Researcher: The binder, an antibody Fv, covers a mostly helical surface of Gar-IM, including a short connecting loop, where hydrophobic side chains lie among charged ones. HC and LC mark its heavy and light chains, each numbered sequentially rather than by an antibody scheme.

Target: MFKKKIEDEEILSKMYDFILDTAISERERKIGMMAKKDLERGKYTVAVVNKFSISLQREAMKNGLTPTASDFYHVLESILNEIAPFGTNRGSSLSQNSYLN

Starting design: VH: QVQLQQSGPRLVRPSQTLSLTCAISGDDENELASSDSWIRQSPSRGLEWLGRTFLTTKWINDYAVSVKSRITVNPDTSRNQFTLQLNSVTPEDTALYYCARTTVYFDDDDLEVGEYWGQGTLVTVSS VL: QSALTQPASVSGSPGQSITISCTGTSSEVGKYQPSNWYQQHPDKAPKVLLYEVSKRPSGVSSRFSGSKSGNTASLTISGLQAEDQADYHCSSRVGSNTYVFGGGTKLTVL

In silico complex, binder last:
């Protein structure tokens, strides 16, 4: 049976929800805003979601994540599992594929 | 400066629909995103978040489980306002109702959060 | 019953410091993470004092500070003043898309 993939519109809605959360950190909010802008400008969705996920992974290693951001990281990984083509390079270069260097 | 002004009837009979309007004014020139919410307050339950709406490519709604079957929040961008509709009210819906806007905006290259509340509307549900 | 527990009342004298606690009480540990504090004077709407646990919006006095340990957030008011007499509420996001408030704490300044 054909399975309906998550749409860019729903992904964008989740990014809005993330940046509007009053409990996330300033750095987490900046990461979210940058990803949101990239998606709004029409950049490749898989690349945007992957870069967002890597950015949160790096932030977790450097400063730790707020509970909201930690949960959202798992949401991003779930989205990638659904939409990323087989063999997509996920997380191979944290420093070069991250919103905040 | 963002201001929220509420309007709507103060007395509603049981089983009817409670309808309130929140009009938003003022300039939020650096706003990047916003969310519009309804909250109510009663002596027995304190502050109770009811639901919100926010715009992406379309309007998204989130509702509290306790009222999900009876609530609708409707934006009206042409008048810069949003409404609450709560169906099938009972006396337990008697409360002071507030609208609120949460915004994310730039302040000197930093992302900041603002939250603005309306003045409140006391709604009594009684025969 | 609120998922966030606050003391019903606290009191202090002018110049003192007081602390109001807010604890998530759900069996689902980590589900309630208090992050916001509101001040509400009689017959007024709540006003945001703190978000992101400890961040003050522009215009909020540095006498208000916040901290968190585990599922407990604390609001500390230093240099207590008569105008601080008000109700104080904490709030938390629950899951991806809902919010809860604490039962509120009435602060009396004597």
């Amino acid at each position: 049976m054909f399975k309906k993939k998550i749409e860019d519109e729903e992904i964008l809605s989740k990014m809005y929800d993330f940046i509007l959360d009053t409990a996330i950190s300033e750095r987490e909010r900046k990461i979210g805003m940058m990803a949101k802008k990239d998606l709004e400008r029409g950049k490749y969705t898989v690349a945007v979601v992957n870069k967002f996920s890597i950015s949160l992974q790096r932030e977790a290693m450097k400063n730790g994540l707020t509970p909201t951001a930690s949960d959202f990281y798992h949401v991003l990984e779930s989205i990638l599992n659904e939409i990323a083509p087989f063999g997509t390079n996920r997380g191979s270069s944290l420093s070069q594929n991250s919103y905040l260097n | 400066q963002v201001q929220l002004q509420q309007s709507g009837p103060r007395l509603v009979r049981p089983s009817q629909t409670l309808s309130l309007t929140c009009a938003i004014s003022g300039d939020d020139e650096n706003e990047l995103a916003s969310s519009d919410s309804w909250i109510r307050q009663s002596p027995s339950r304190g502050l109770e978040w009811l639901g919100r709406t926010f715009l992406t490519t379309k309007w998204i709604n989130d509702y509290a489980v306790s009222v999900k079957s009876r609530i609708t929040v409707n934006p009206d961008t042409s008048r810069n306002q949003f409404t609450l509709q709560l169906n099938s009210v009972t006396p337990e819906d008697t409360a002071l109702y507030y609208c609120a806007r949460t915004t994310v905006y730039f302040d000197d290259d930093d992302l900041e959060v603002g939250e603005y509340w309306g003045q409140g509307t006391l709604v009594t549900v009684s025969s | 019953q609120s998922a966030l527990t606050q003391p019903a009342s606290v009191s202090g004298s002018p110049g003192q410091s007081i602390t109001i606690s807010c604890t998530g009480t759900s069996s689902e540990v980590g589900k309630y993470q208090p992050s916001n504090w509101y001040q509400q004077h009689p017959d007024k709407a709540p006003k945001v004092l703190l978000y992101e646990v400890s961040k003050r919006p522009s215009g909020v006095s540095s006498r208000f500070s916040g901290s968190k340990s585990g599922n407990t957030a604390s609001l500390t008011i230093s240099g207590l003043q008569a105008e601080d007499q008000a109700d104080y509420h904490c709030s938390s996001r629950v899951g991806s898309n809902t919010y809860v408030f604490g039962g509120g704490t009435k602060l009396t300044v004597l």

Modeller: Every structure and binding outcome here is a computer prediction, and none is a measurement.

Researcher: HC Val104, in CDR-H3, rests against target Leu20 and Arg29. Does HC V104I leave affinity intact?

Modeller: No, predicted affinity drops. No reliable bound structure emerges, so the cause is unclear. The start remains the working design.

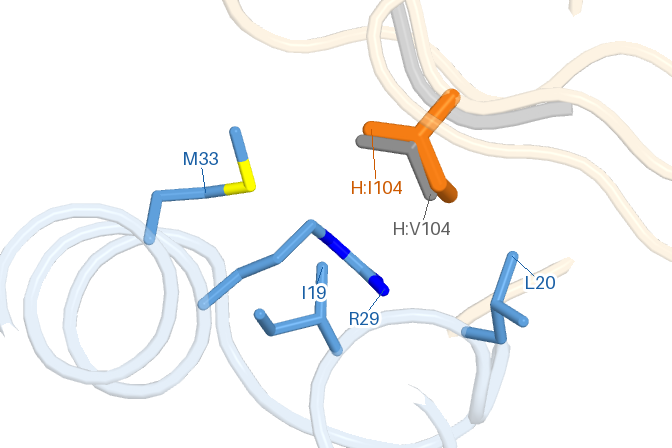
HC V104I beside target Ile19, Leu20, Arg29 and Met33, with the old side chain gray, the new one orange and target residues blue. Here and below, any dashes link polar atoms that lie close in one sampled model; the discussion ignores those that don't recur across predictions.

Researcher: LC Glu52, in CDR-L2, touches target Ile24 and Ser25 and hydrogen-bonds to the backbones of Thr22 and Glu26. After LC E52K, does the Fv bind more or less avidly?

Modeller: Less avidly, the prediction suggests. Its placement is uncertain, but a positive charge may be unwelcome near target Arg29.

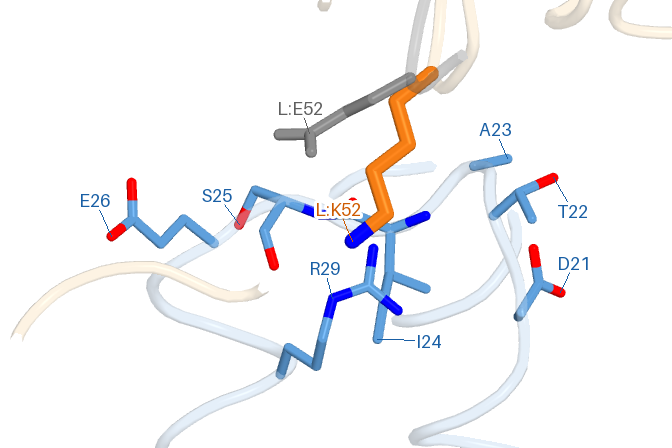
LC E52K overlaid on the working design's pose, near target Thr22, Glu26 and Arg29.

Researcher: Alongside HC Val104, HC Asp110 pairs with target Lys30 but lies near the like-charged Glu26, while HC Leu111 touches target Arg29 and Lys30. What's HC V104L/D110F/L111I likely to do to binding?

Modeller: It is predicted to diminish it. Losing the salt bridge may contribute, but with no dependable structure, none of the swaps can be singled out.

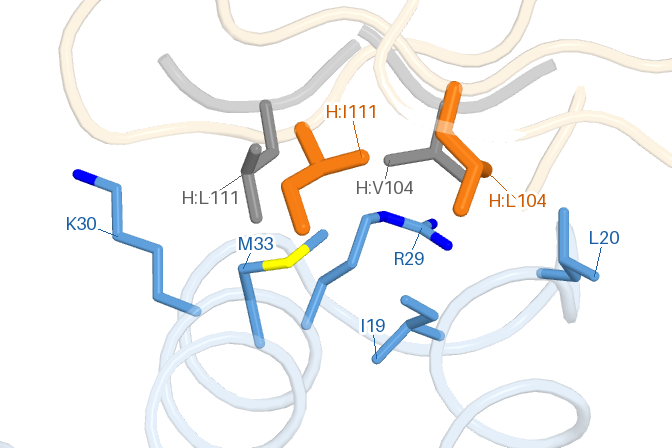
HC V104L/L111I overlaid on the working design's pose, near target Leu20, Arg29 and Lys30.

Researcher: HC Leu32, in CDR-H1, lies against target Met33. How does HC L32E change affinity?

Modeller: It raises the predicted affinity. Glutamate keeps the Met33 contact and adds salt bridges to target Lys36 and Lys37, probably supplying a countercharge that leucine cannot. This becomes the working design.

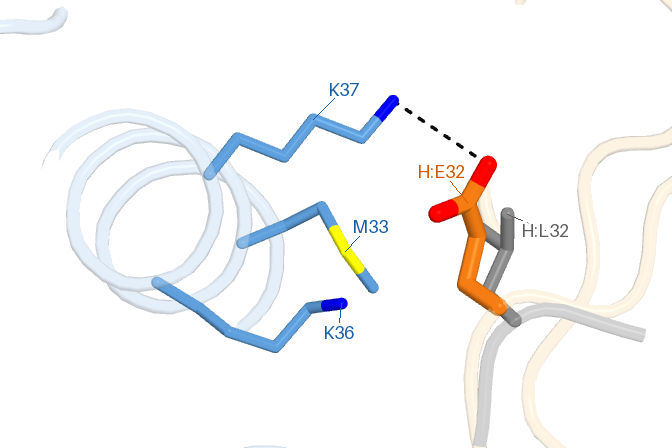
HC L32E with target Met33, Lys36 and Lys37.

Researcher: LC Arg93, in CDR-L3, forms salt bridges with target Asp17 and Asp21. Does LC R93A leave affinity intact?

Modeller: No, computed affinity drops sharply. Alanine only grazes Asp21. New contacts elsewhere, including a hydrogen bond from LC Ser96 to target Asp17, apparently cannot replace a positive charge serving both aspartates.

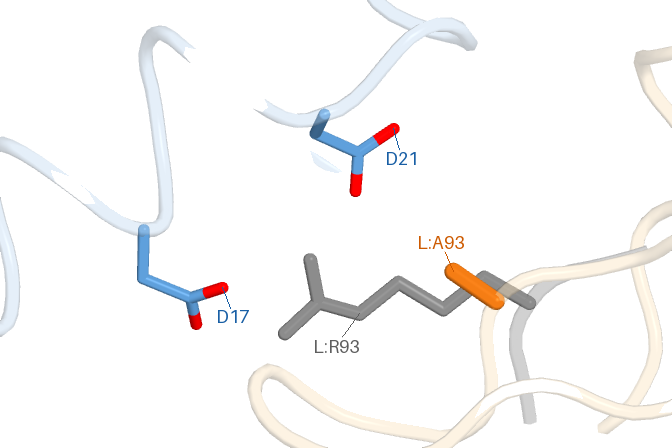
LC R93A with target Asp17 and Asp21.

Researcher: With HC Glu32 in place, HC Val104 still meets target Leu20 and Arg29. After HC V104I in this background, is binding more or less avid?

Modeller: Apparently neither; predicted binding is about the same. Isoleucine touches the same residues, while HC Val113 loses target Arg29 and LC Glu52 loses its bond to target Glu26. The extra methyl seems to offer no net benefit, and valine stays.

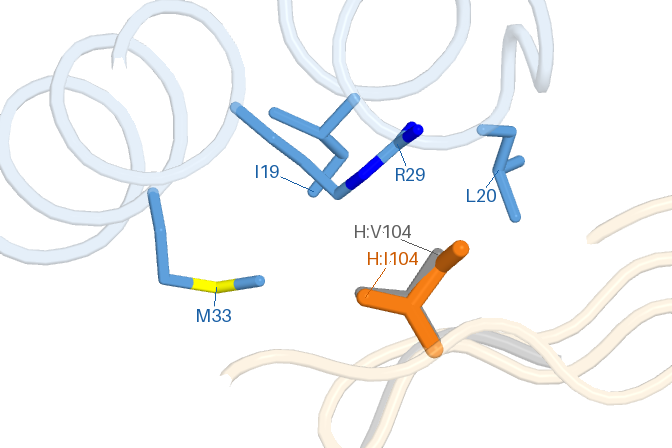
HC V104I with target Ile19, Leu20, Arg29 and Met33.

Researcher: HC Leu111 now contacts target Arg29, Lys30 and Met33. What's HC L111F likely to do to binding?

Modeller: Likely diminish it, according to the model. Phenylalanine has the same partners, so the contacts don't explain the loss. Perhaps a rigid ring fits less comfortably.

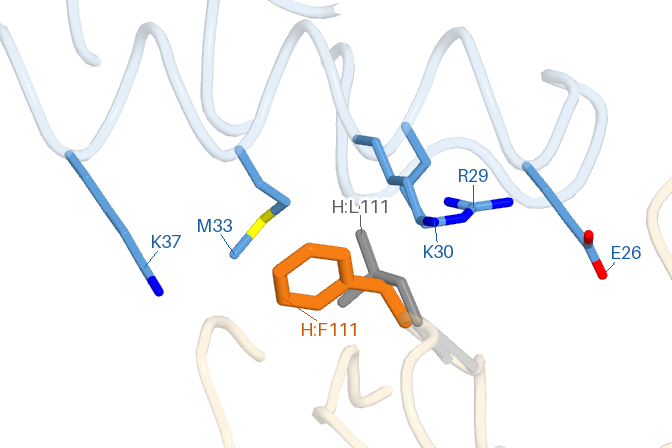
HC L111F with target Arg29, Lys30 and Met33.

Researcher: HC Ser34 in CDR-H1 skims target Leu20, HC Thr56 in CDR-H2 meets target Ser13 and Tyr16, and LC Lys55 in CDR-L2 pairs with target Glu26. How does HC S34M/T56D with LC K55R change affinity?

Modeller: It is expected to lower it greatly, and no trustworthy complex results. Aspartate near target Glu9 could be repelled, or methionine could crowd the interface, but these effects aren't separated.

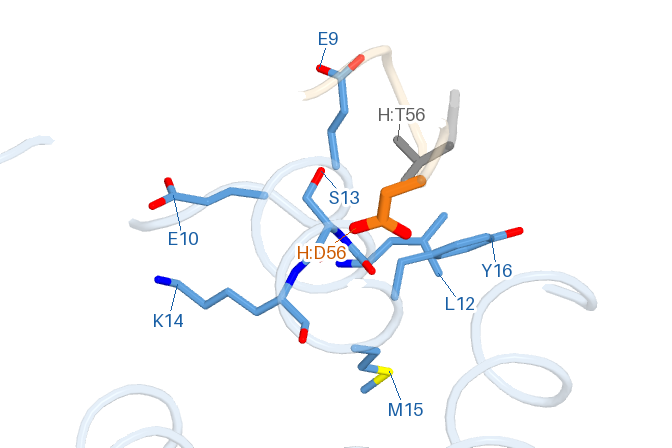
HC T56D overlaid on the working design's pose, near target Glu9, Ser13 and Tyr16.

Researcher: HC Phe54, in CDR-H2, covers target Tyr16 and Leu20, HC Thr56 also touches Tyr16, and LC Glu52 holds the target's loop. Does HC F54T/T56I with LC E52R leave affinity intact?

Modeller: No, modelled affinity falls steeply, with no clear binding geometry. Lost aromatic packing and another charge reversal at LC position 52 are both plausible causes.

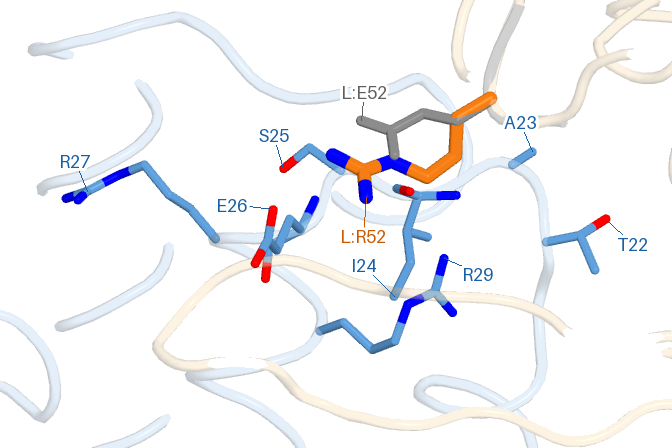
LC E52R overlaid on the working design's pose, near target Thr22, Glu26 and Arg29.

Researcher: HC Ile60 in CDR-H2 contacts target Ser13. In CDR-H3, HC Thr102 scarcely reaches target Leu20 and Thr22, and HC Val104 meets target Leu20 and Arg29. After HC I60V/T102L/V104I, is binding more or less avid?

Modeller: More avid, by the prediction. HC Leu102 settles against target Leu20 and Thr22, and HC Ile104 adds target Ile19 and Met33. HC Val60 mostly withdraws from Ser13, and HC Ala33 loses Leu20. Fuller hydrophobic packing probably helps, though isoleucine alone brings no gain, so the credit belongs to the combination. All three swaps enter the working design.

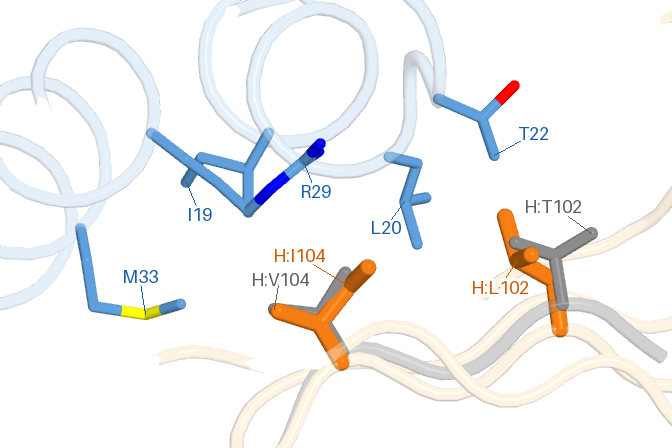
HC T102L/V104I with target Ile19, Leu20, Thr22, Arg29 and Met33.

Researcher: HC Glu115, in CDR-H3, has no consistent target contact. What's HC E115F likely to do to binding?

Modeller: It is predicted to enhance it. The ring lies against target Thr22, and HC Glu32 gains a salt bridge to target Lys36. HC Leu102 loses its Leu20 and Thr22 contacts, and HC Lys58 its salt bridge to target Glu9. Covering Thr22 with a nonpolar face may help outweigh those losses. The working design takes this swap.

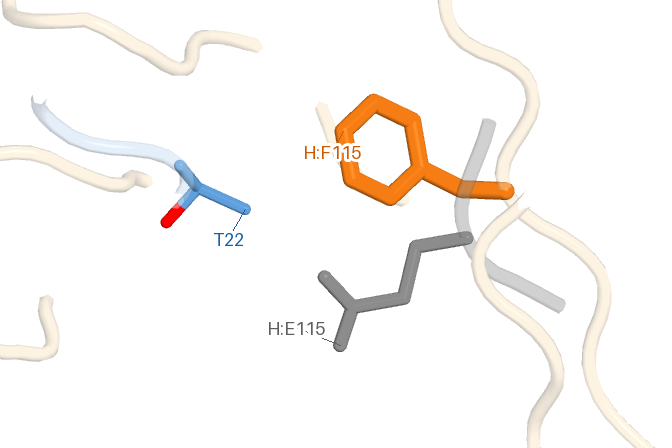
HC E115F with target Thr22.

Researcher: HC Ile104 sits among target Ile19, Leu20, Arg29 and Met33, and nearby HC Phe106 spans target Lys30, Met33, Met34 and Lys37. LC Ser35, in CDR-L1, touches target Ala23. How does HC I104M/F106M with LC S35G change affinity?

Modeller: It lowers the computed affinity. The methionines keep most of the packing, but glycine lets go of Ala23. Among other shifts, HC Glu32 loses its Lys36 salt bridge while HC Leu102 regains its contacts. Added flexibility may be costly, though no swap is isolated.

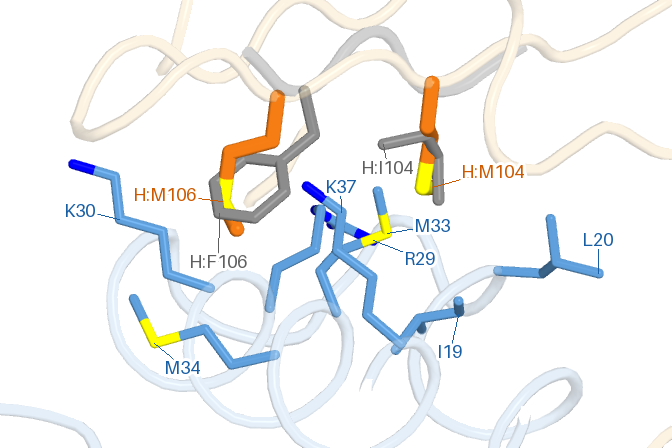
HC I104M/F106M with target Leu20, Arg29, Met33, Met34 and Lys37.

Researcher: HC Arg52, in CDR-H2, makes a salt bridge with target Asp17. Does HC R52G leave affinity intact?

Modeller: No, predicted affinity plunges, and the Fv cannot be placed reliably. Glycine removes a countercharge for Asp17 and may also loosen the CDR.

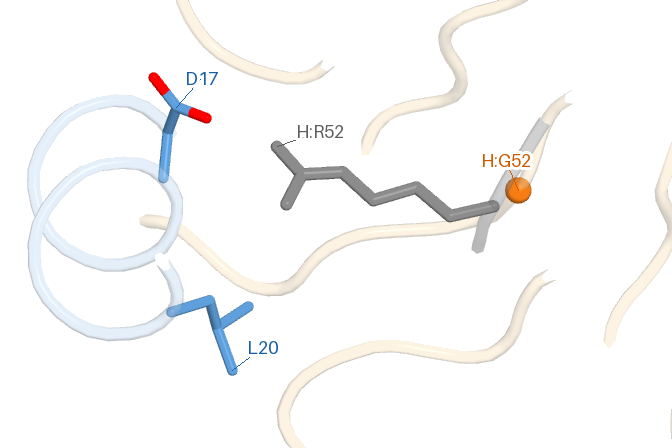
HC R52G overlaid on the working design's pose, near target Asp17 and Leu20.

Researcher: HC Lys58, also in CDR-H2, leans on target Glu9. After HC K58R, is binding more or less avid?

Modeller: Apparently neither; modelled binding looks unchanged. Arginine forms a salt bridge with Glu9, but HC Thr57 loses its hydrogen bond there and HC Glu32 its packing against target Lys37. The changes may cancel, and lysine stays.

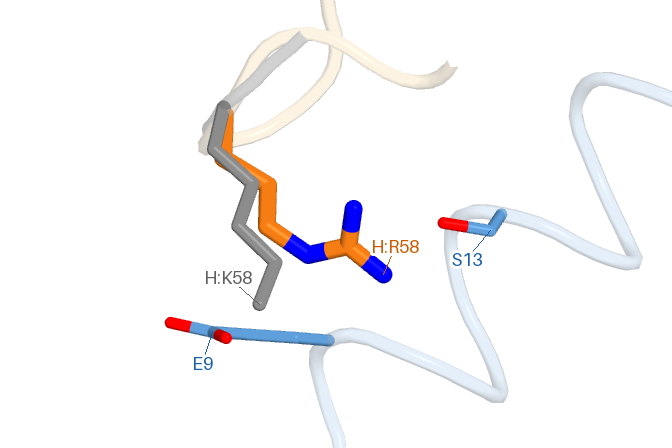
HC K58R with target Glu9 and Ser13.

Researcher: HC Glu32 engages target Met33, Lys36 and Lys37, HC Ala33 touches target Tyr16, and LC Tyr51, in the framework, brushes target Thr22 and Arg29. What's HC E32Q/A33Y with LC Y51D likely to do to binding?

Modeller: Diminish it severely, the model predicts, with no credible bound arrangement. Glutamine gives up the charge and tyrosine may crowd Tyr16, but any of the three swaps could contribute.

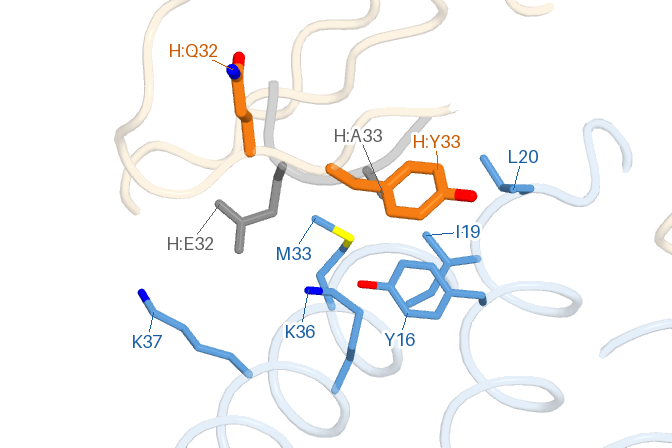
HC E32Q/A33Y with target Tyr16, Met33, Lys36 and Lys37.

Researcher: Which design ranks highest overall?

Modeller: The one carrying HC L32E/I60V/T102L/V104I/E115F with the LC unchanged. It is predicted to bind far better than the start, through a confidently modelled interface.

Its sequence: VH: QVQLQQSGPRLVRPSQTLSLTCAISGDDENEEASSDSWIRQSPSRGLEWLGRTFLTTKWVNDYAVSVKSRITVNPDTSRNQFTLQLNSVTPEDTALYYCARLTIYFDDDDLEVGFYWGQGTLVTVSS VL: QSALTQPASVSGSPGQSITISCTGTSSEVGKYQPSNWYQQHPDKAPKVLLYEVSKRPSGVSSRFSGSKSGNTASLTISGLQAEDQADYHCSSRVGSNTYVFGGGTKLTVL

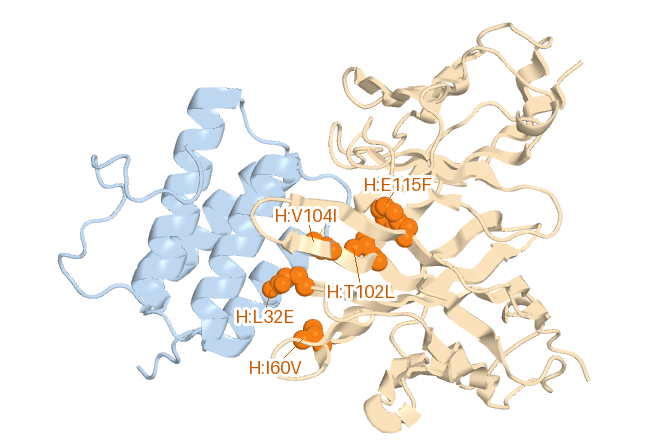
The whole final complex, with the target pale blue, the binder pale orange and side chains that differ from the start as orange spheres.

Researcher: What does this target want from a binder?

Modeller: The predictions favor matched charges around a hydrophobic centre. Arginines at HC 52 and LC 93 serve the target's acidic Asp17 and Asp21 patch, and glutamate at HC 32 faces target Lys36 and Lys37. LC Glu52 follows the target's loop backbone.

In between, they favor nonpolar side chains: HC Phe54, Ile104 and Phe106 across target Tyr16, Leu20 and Met33, HC Leu111 along target Arg29 and Lys30, and HC Phe115 over target Thr22. Support for the first three rests on contacts and combined swaps.

They argue against removing either arginine, putting a positive charge at LC 52, or enlarging HC Leu111 to phenylalanine. An added salt bridge, as at HC 58, need not improve predicted binding when other contacts give way.